# Minibinder interface design against rubrerythrin

The target is rubrerythrin from Rhodobacterales.

Target sequence: MSQPDQTYLAKLLLYYEEEIEGEAYFEGLARRFPDPAQHKRLMLLAQVERHAAAGVAPLVAQYALSPRSVESLTASGHEQARRAPGTWAGLLDEMNRTYPAYLAAFEALEAMGPEADQPRLRFLTGHEVAALEYLALENTGDAQSYAPLERYLASAPVLA

Starting minibinder: FDFDFDDDDDDDDDDRFARFVADVRAAAAGASPERARRIAKFFGNGKYSSETVLRLIKRILASR

Folding the sequences together gives this model.
């Protein structure tokens, strides 16, 4: 078995930290959008970030990686939420513009990672797939647009 | 004679669409009815590039 590439480990750590930051970001956004349907969707997105982080946390521990503090990441996520678009339409536009590139980034992380890590890495990528599936439904006005987020939250890494 | 008259970006778009359709058909072969319904919802979206839609379809099919 080859030792994991240092570039892989650095990106794994960074993406794990960004999931923690992302949970705080969506929780902060939910406070700015009091409409019950919008609030629900943002809280589900926050839970999706947390679920993804939990799915790869064992790899972070296995490699003895040292994440930034939860307090620092939470503060960063909340600050980003304060600076996000203040309208639902503006928020959706930003997400539709930026989230497709995140899928490619998670796929690139999979390509760097050893085979033993692949179940958890695929689970990590799965959260971005769920977010993009949600956005596609939201873009068409589907009243049940949150269903892909709930499906992801009900899932777990498929371990051998 | 004229240089490179036939180099047209519109021709590239038609070729990319044909490749996209072929790739979707190959990726969707054997899809369950549930997965086929999830995949169908991406085509009406209008916000994602064909490449992004294909990535999503492949992921949904691979999640069996």
């Amino acid at each position: 078995m080859s030792q994991p590439d240092q570039t892989y480990l650095a990106k794994l750590l960074l993406y794990y930290e960004e999931e923690i930051e992302g949970e705080a970001y969506f929780e902060g956004l939910a406070r700015r959008f009091p409409d019950p349907a919008q609030h629900k969707r943002l809280m589900l997105l926050a839970q999706v970030e947390r679920h993804a982080a939990a799915g790869v946390a064992p790899l972070v521990a296995q490699y003895a990686l040292s994440p930034r503090s939860v307090e620092s990441l939470t503060a960063s996520g909340h600050e980003q939420a304060r600076r996000a678009p203040g309208t639902w339409a503006g928020l959706l536009d930003e997400m539709n513009r930026t989230y497709p590139a995140y899928l490619a980034a998670f796929e690139a992380l999979e390509a760097m990672g050893p085979e033993a890590d692949q179940p958890r890495l695929r689970f990590l990528t799965g959260h971005e797939v769920a977010a993009l599936e949600y956005l596609a439904l939201e873009n068409t006005g589907d009243a049940q647009s949150y269903a892909p987020l709930e499906r992801y939250l009900a899932s777990a890494p498929v371990l051998a | 004679f004229d240089f490179d008259f036939d180099d047209d970006d519109d021709d590239d778009d038609d070729d990319r669409f044909a490749r996209f359709v072929a790739d979707v058909r190959a990726a969707a072969a054997g899809a369950s009815p549930e997965r086929a319904r999830r995949i169908a919802k991406f085509f009406g979206n209008g916000k994602y590039s064909s490449e992004t839609v294909l990535r999503l379809i492949k992921r949904i099919l691979a999640s069996r």

Every structure and binding outcome here comes from prediction, and nothing was measured.

## The binder's loop and flanking helices

The first mutant is Y48F. In the binder's loop, Y48 rests on target P100 and L132 and hydrogen bonds to the backbone of L132 and A136. Y48F likely leaves complex formation unaffected. Phenylalanine loses the hydrogen bonds but keeps the packing and adds target L135, which may compensate. Y48 stays.

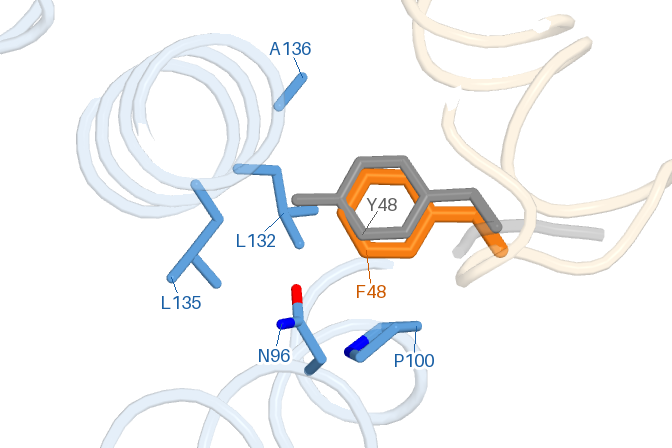
Y48F near target P100, L132, L135 and A136, with the old side chain gray, the new one orange and target residues blue. Dashes in these pictures mark polar contacts in a single prediction; some don't hold up in repeat predictions, and the text doesn't count them.

Next is K41E, on binder helix 2, where K41 lies against target L137 and forms a salt bridge with D142. Modelled with the target, this mutant seems a much weaker binder. It has no reliable pose, plausibly because glutamate puts a negative charge beside D142.

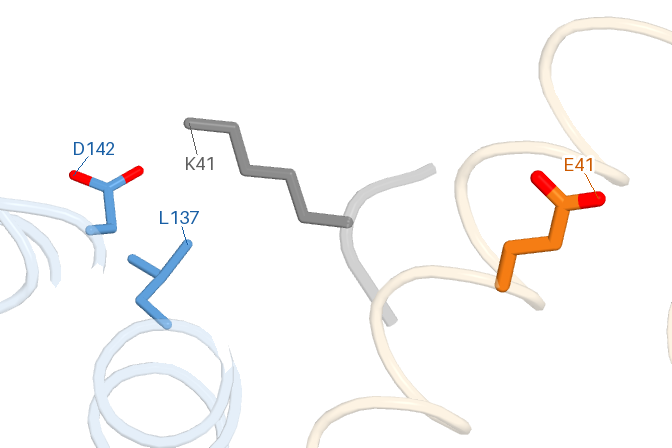
K41E laid onto the earlier design's pose, beside target L137 and D142.

N45, on the same helix, only grazes target A136, N139 and T140. Once N45R is introduced, the predicted interaction weakens. The model cannot place the binder with confidence, and arginine may be too long for the space.

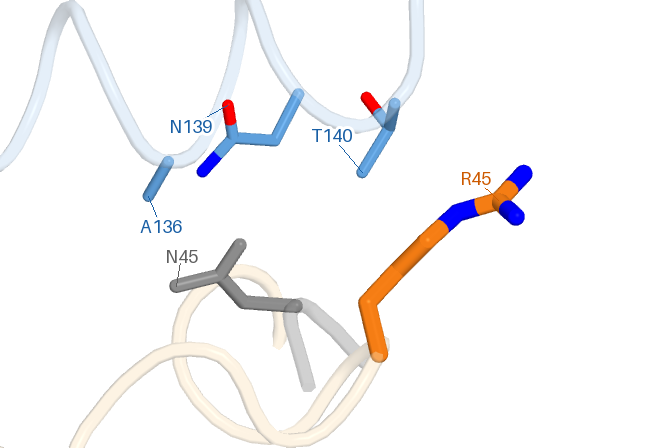
N45R with target A136, N139 and T140.

L56E alters binder helix 3, where L56 nestles among target L103, V129 and L132. The computed verdict is strongly detrimental. No dependable complex emerges, probably because burying a carboxylate in this hydrophobic patch strips away its water without offering a polar partner. The starting design remains the best so far.

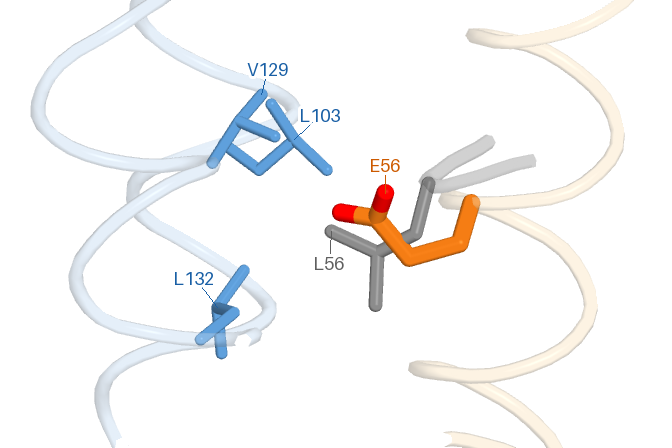
L56E laid onto the earlier design's pose, among target L103, V129 and L132.

## Helix 2 and neighboring contacts

K41A replaces the binder lysine that contacts target L137 and D142. This change likely favors complex formation by a wide margin. Alanine gives up the salt bridge and only brushes target A136 and L137. Elsewhere, binder F42 loses contact with A136, while N45, Y48 and I60 gain packing against target N139, A136 and E133, respectively. A small side chain may let the helix settle more snugly, which could be worth more than an exposed ion pair. K41A is carried forward as the best design so far.

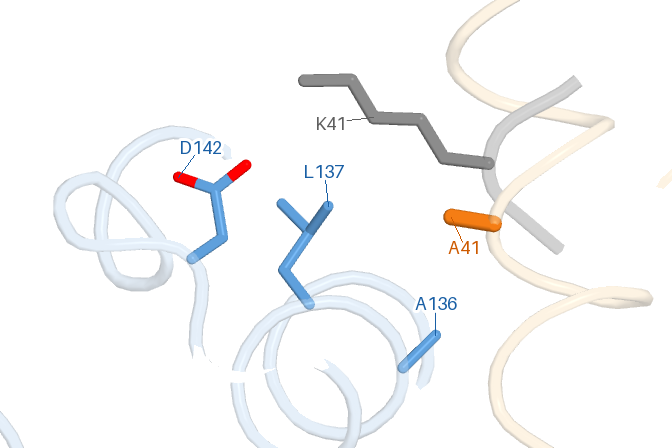
K41A with target A136, L137 and D142.

E34D shortens an acidic side chain on binder helix 2 that makes only glancing contact with target R151. In the modelled complex, the mutant seems no different as a binder. Aspartate forms a salt bridge with R151, but either acid may complement that charge well enough. E34 stays.

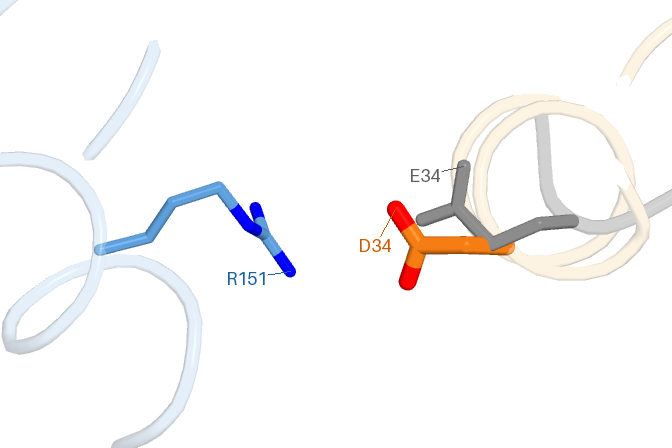
E34D beside target R151.

N45R is now tested with A41 in place, where binder N45 lies against target A136 and N139 and hydrogen bonds to N139. With arginine introduced, the predicted interaction weakens sharply. The pose is again uncertain, and a bulky residue probably disrupts a close polar fit.

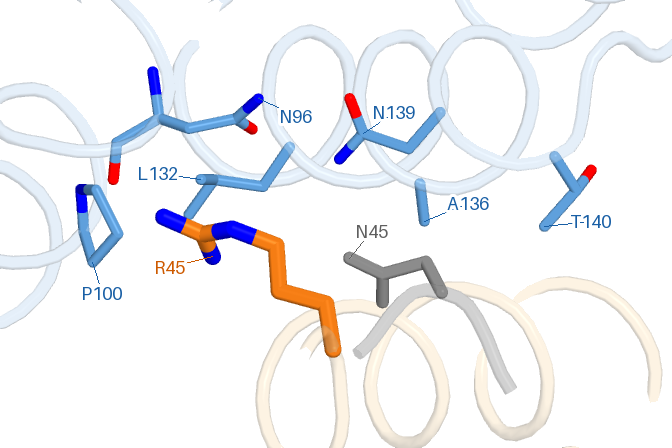
N45R laid onto the earlier design's pose, with nearby target residues including A136, N139 and T140.

R55T changes a residue on binder helix 3 that lies across target L103 and A104 and pairs with E107. The prediction rates it highly detrimental. There is no trustworthy pose. Threonine lacks both the reach and the charge of arginine, so it presumably loses the packing and salt bridge together.

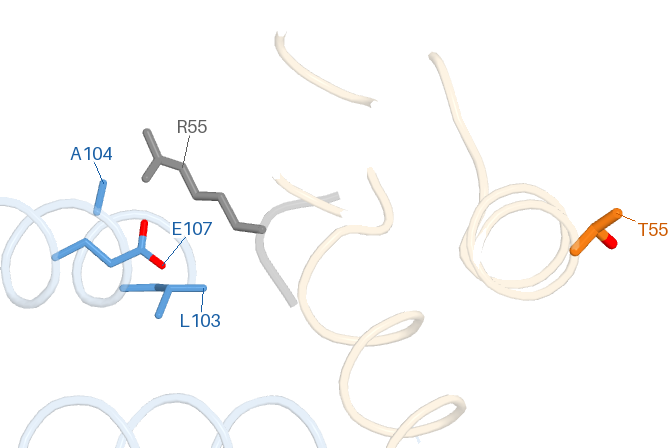
R55T laid onto the earlier design's pose, near target L103, A104 and E107.

N45Y puts an aromatic ring where the binder's asparagine meets target A136 and N139. It likely disfavors complex formation strongly. The model finds no convincing arrangement. Since neutral tyrosine fares as poorly as charged arginine, size is the more probable problem.

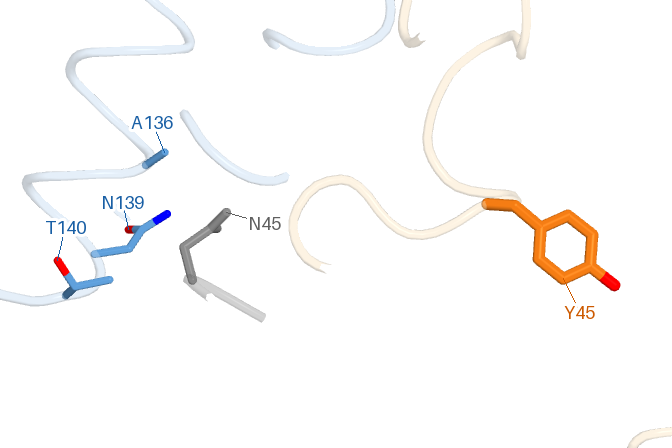
N45Y laid onto the earlier design's pose, near target A136, N139 and T140.

E34I replaces the binder glutamate near target R151 with a branched hydrophobic residue. Modelled in the complex, this mutant appears to bind far more weakly. Its placement is unreliable. The tolerance for aspartate suggests that negative charge matters here, though so faint a contact does not explain so large a loss. The best design so far still carries only K41A.

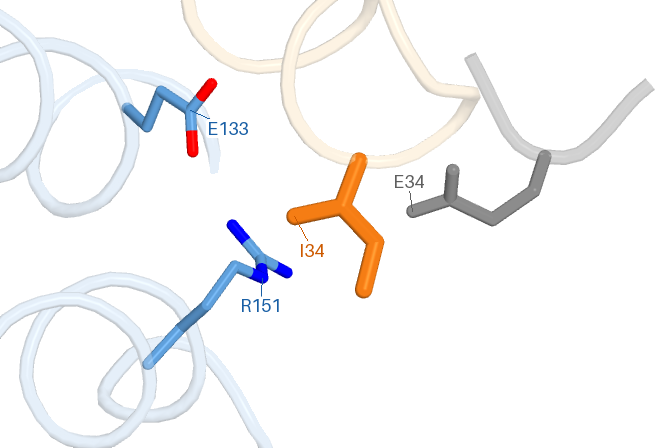
E34I laid onto the earlier design's pose, near target E133 and R151.

## Helix 3 opposite target E107 and E133

R55Y swaps the binder arginine that covers target L103 and A104 and bridges to E107. Once it is introduced, the modelled interaction becomes much weaker. No clear pose results. Tyrosine restores bulk that threonine lacked without restoring predicted binding, which points to a need for positive charge on a flexible side chain.

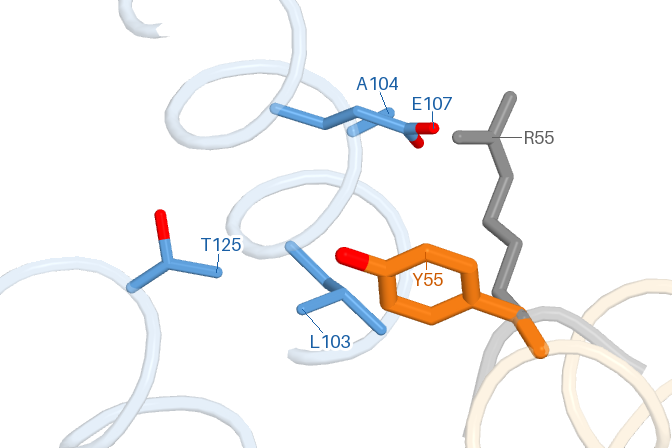
R55Y with target L103, A104, E107 and T125.

One helical turn along, R59Q changes a binder residue that contacts target E107, T125 and V129 and forms salt bridges with E107 and E110. The computed effect is inconsequential. Glutamine hydrogen bonds to E107 and keeps the V129 contact, while packing on target E133 passes from binder I60 to R38. A neutral hydrogen bond seems sufficient here, unlike at position 55, where both neutral replacements fare badly. R59 stays.

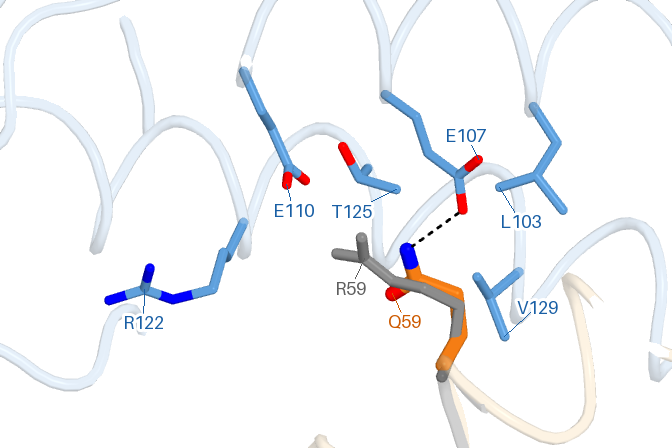
R59Q with nearby target residues including E107, E110, T125 and V129.

I60T makes the next binder residue, which leans on target E133, smaller and more polar. It is predicted to disfavor complex formation heavily. Threonine touches E133 and L137, but the binder adopts a different pose, so the added contact is not a simple gain. Isoleucine may help hold the original arrangement, and it is retained.

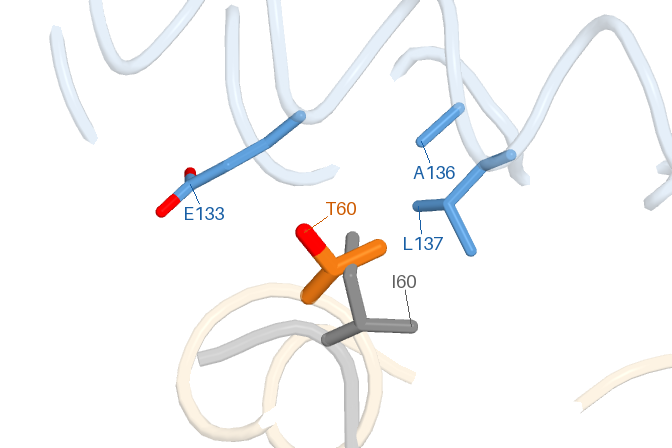
I60T with the old binder laid onto the new pose, near target E133, A136 and L137.

## Contacts along both helices and the loop

A41M enlarges the binder alanine that lightly contacts target A136 and L137. In the model, this mutant looks like a far weaker binder. Methionine packs against target E133, A136 and L137, and binder F42 and R55 also gain packing. However, binder N45 loses its packing on N139, and Y48 loses both its packing and its backbone hydrogen bond with A136. The longer side chain probably props the surfaces apart, so more local contact makes for a poorer overall fit. A41 stays.

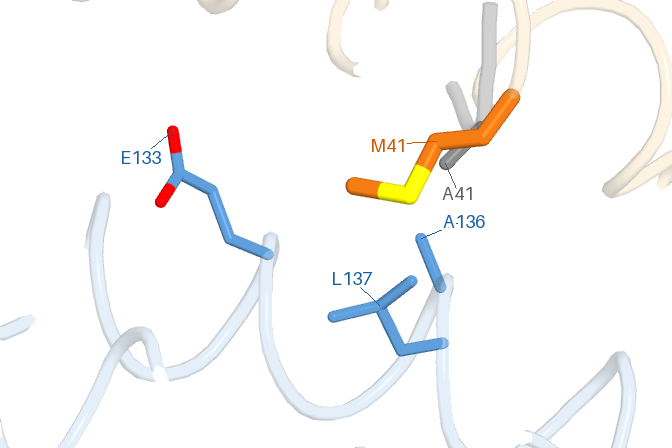
A41M with target E133, A136 and L137.

K47R keeps the charge of a binder loop residue that lies against target N96 and N139. Once it is introduced, the predicted interaction falls off steeply. The binder has no well-defined position. The broad guanidinium group may fit poorly by the two asparagines, but the contacts do not establish a cause. K47 stays.

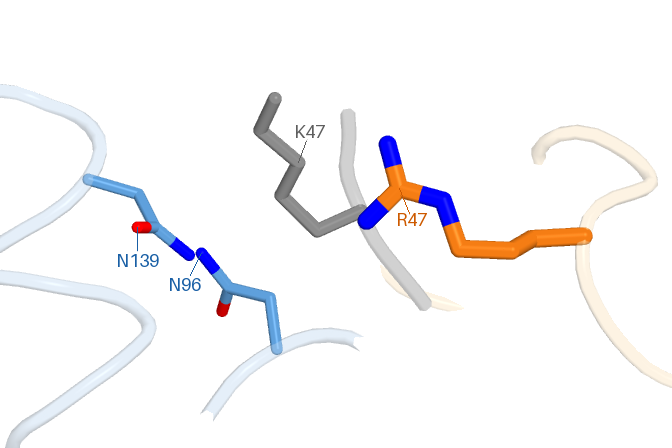
K47R laid onto the earlier design's pose, near target N96 and N139.

R59H replaces the binder arginine that bridges to target E107 and E110 and touches T125 and V129. The computed verdict is essentially neutral. Histidine sits on target L103 and V129 and hydrogen bonds to E107, while binder I60 loses contact with E133. These gains and losses appear to cancel, and the change is not kept.

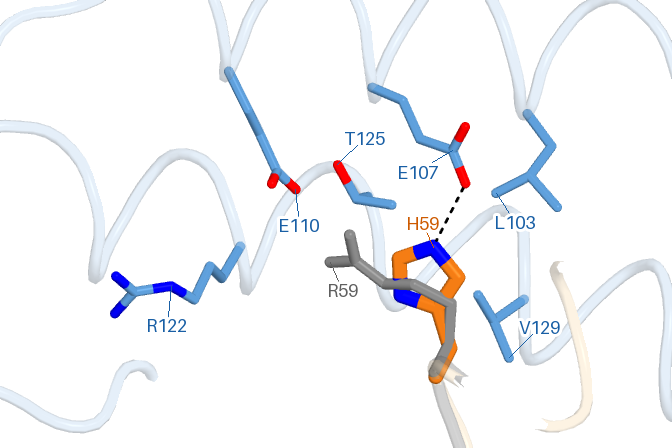
R59H with nearby target residues including L103, E107, E110 and V129.

R38I alters binder helix 2, where R38 forms a salt bridge with target E133 but also presses against the like-charged R151. This change likely favors complex formation. Isoleucine packs against target E133 and L137. Binder E34 now pairs with R151, R37 pairs with D142, and A41 settles onto A136, although Y48 loses its contact with P100 and I60 its contact with E133. Removing the repulsion probably frees R151 for an acidic partner, while isoleucine suits the hydrophobic L137. K41A+R38I becomes the best design so far.

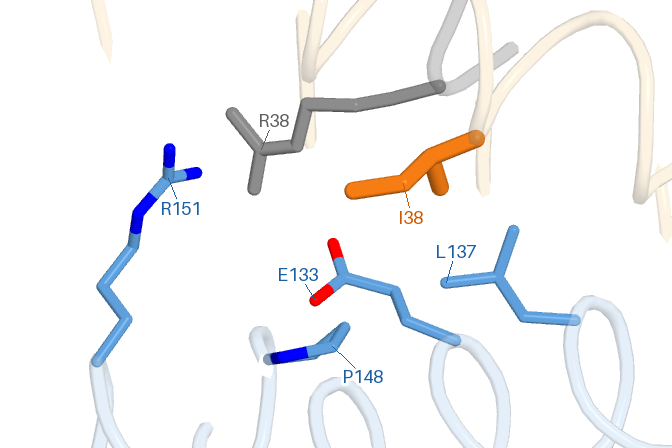
R38I with target E133, L137, P148 and R151.

R59H is tested on this design, in which binder R59 still bridges to target E107 and E110 and lies against T125 and V129. Modelled with the target, the mutant seems a stronger binder. Histidine again contacts L103 and V129 and hydrogen bonds to E107. These contacts match the earlier attempt, so they do not explain the different outcome, although this time no I60 contact is lost. The benefit appears to depend on I38, showing that a neutral change can deserve a second test in a new background. R59H is kept.

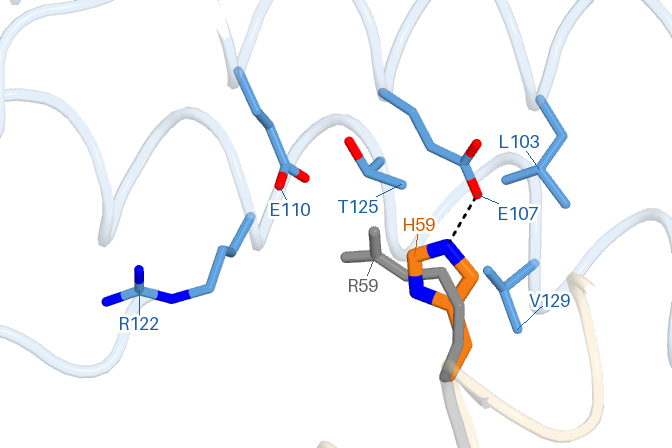
R59H in the I38 background, with nearby target residues including L103, E107, E110 and V129.

## What the predictions favor on this target

The best design overall is R38I+K41A+R59H, which has a confidently modelled interface and is predicted to bind far better than the start.

Final sequence: FDFDFDDDDDDDDDDRFARFVADVRAAAAGASPERARIIAAFFGNGKYSSETVLRLIKHILASR

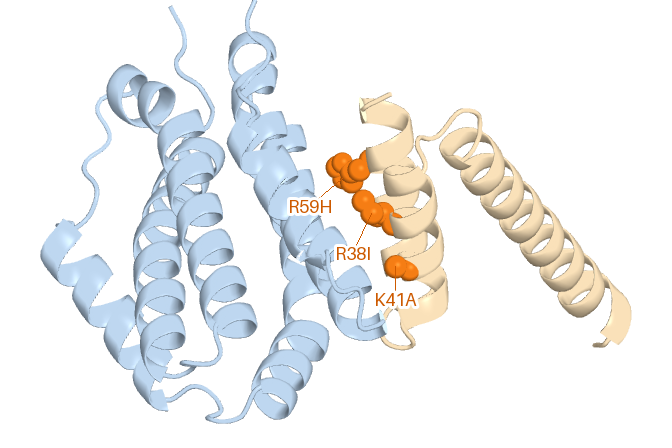
The final complex, with the target pale blue, the binder pale orange and side chains that differ from the start as orange spheres.

Along binder helix 2, the predictions favor a close fit against target E133, A136, L137 and N139. That means hydrophobic isoleucine at 38, small alanine at 41 and compact, hydrogen-bonding asparagine at 45, with F42 adding packing. An acid at 34 faces target R151, and R37 pairs with D142. In the loop, lysine is preferred at 47, and either tyrosine or phenylalanine serves at 48, against target L132.

On binder helix 3, the predictions favor leucine at 56 for the patch formed by target L103, V129 and L132, arginine at 55 for E107, and isoleucine at 60. Position 59 accepts a neutral hydrogen-bonding partner for E107, with histidine preferred over arginine once I38 is present.

The models argue against bulky side chains at binder positions 41 and 45, arginine at 47, and loss of the charge at 34 or 55. They also disfavor an acid in the hydrophobic patch or beside target D142, and a positive charge crowding R151.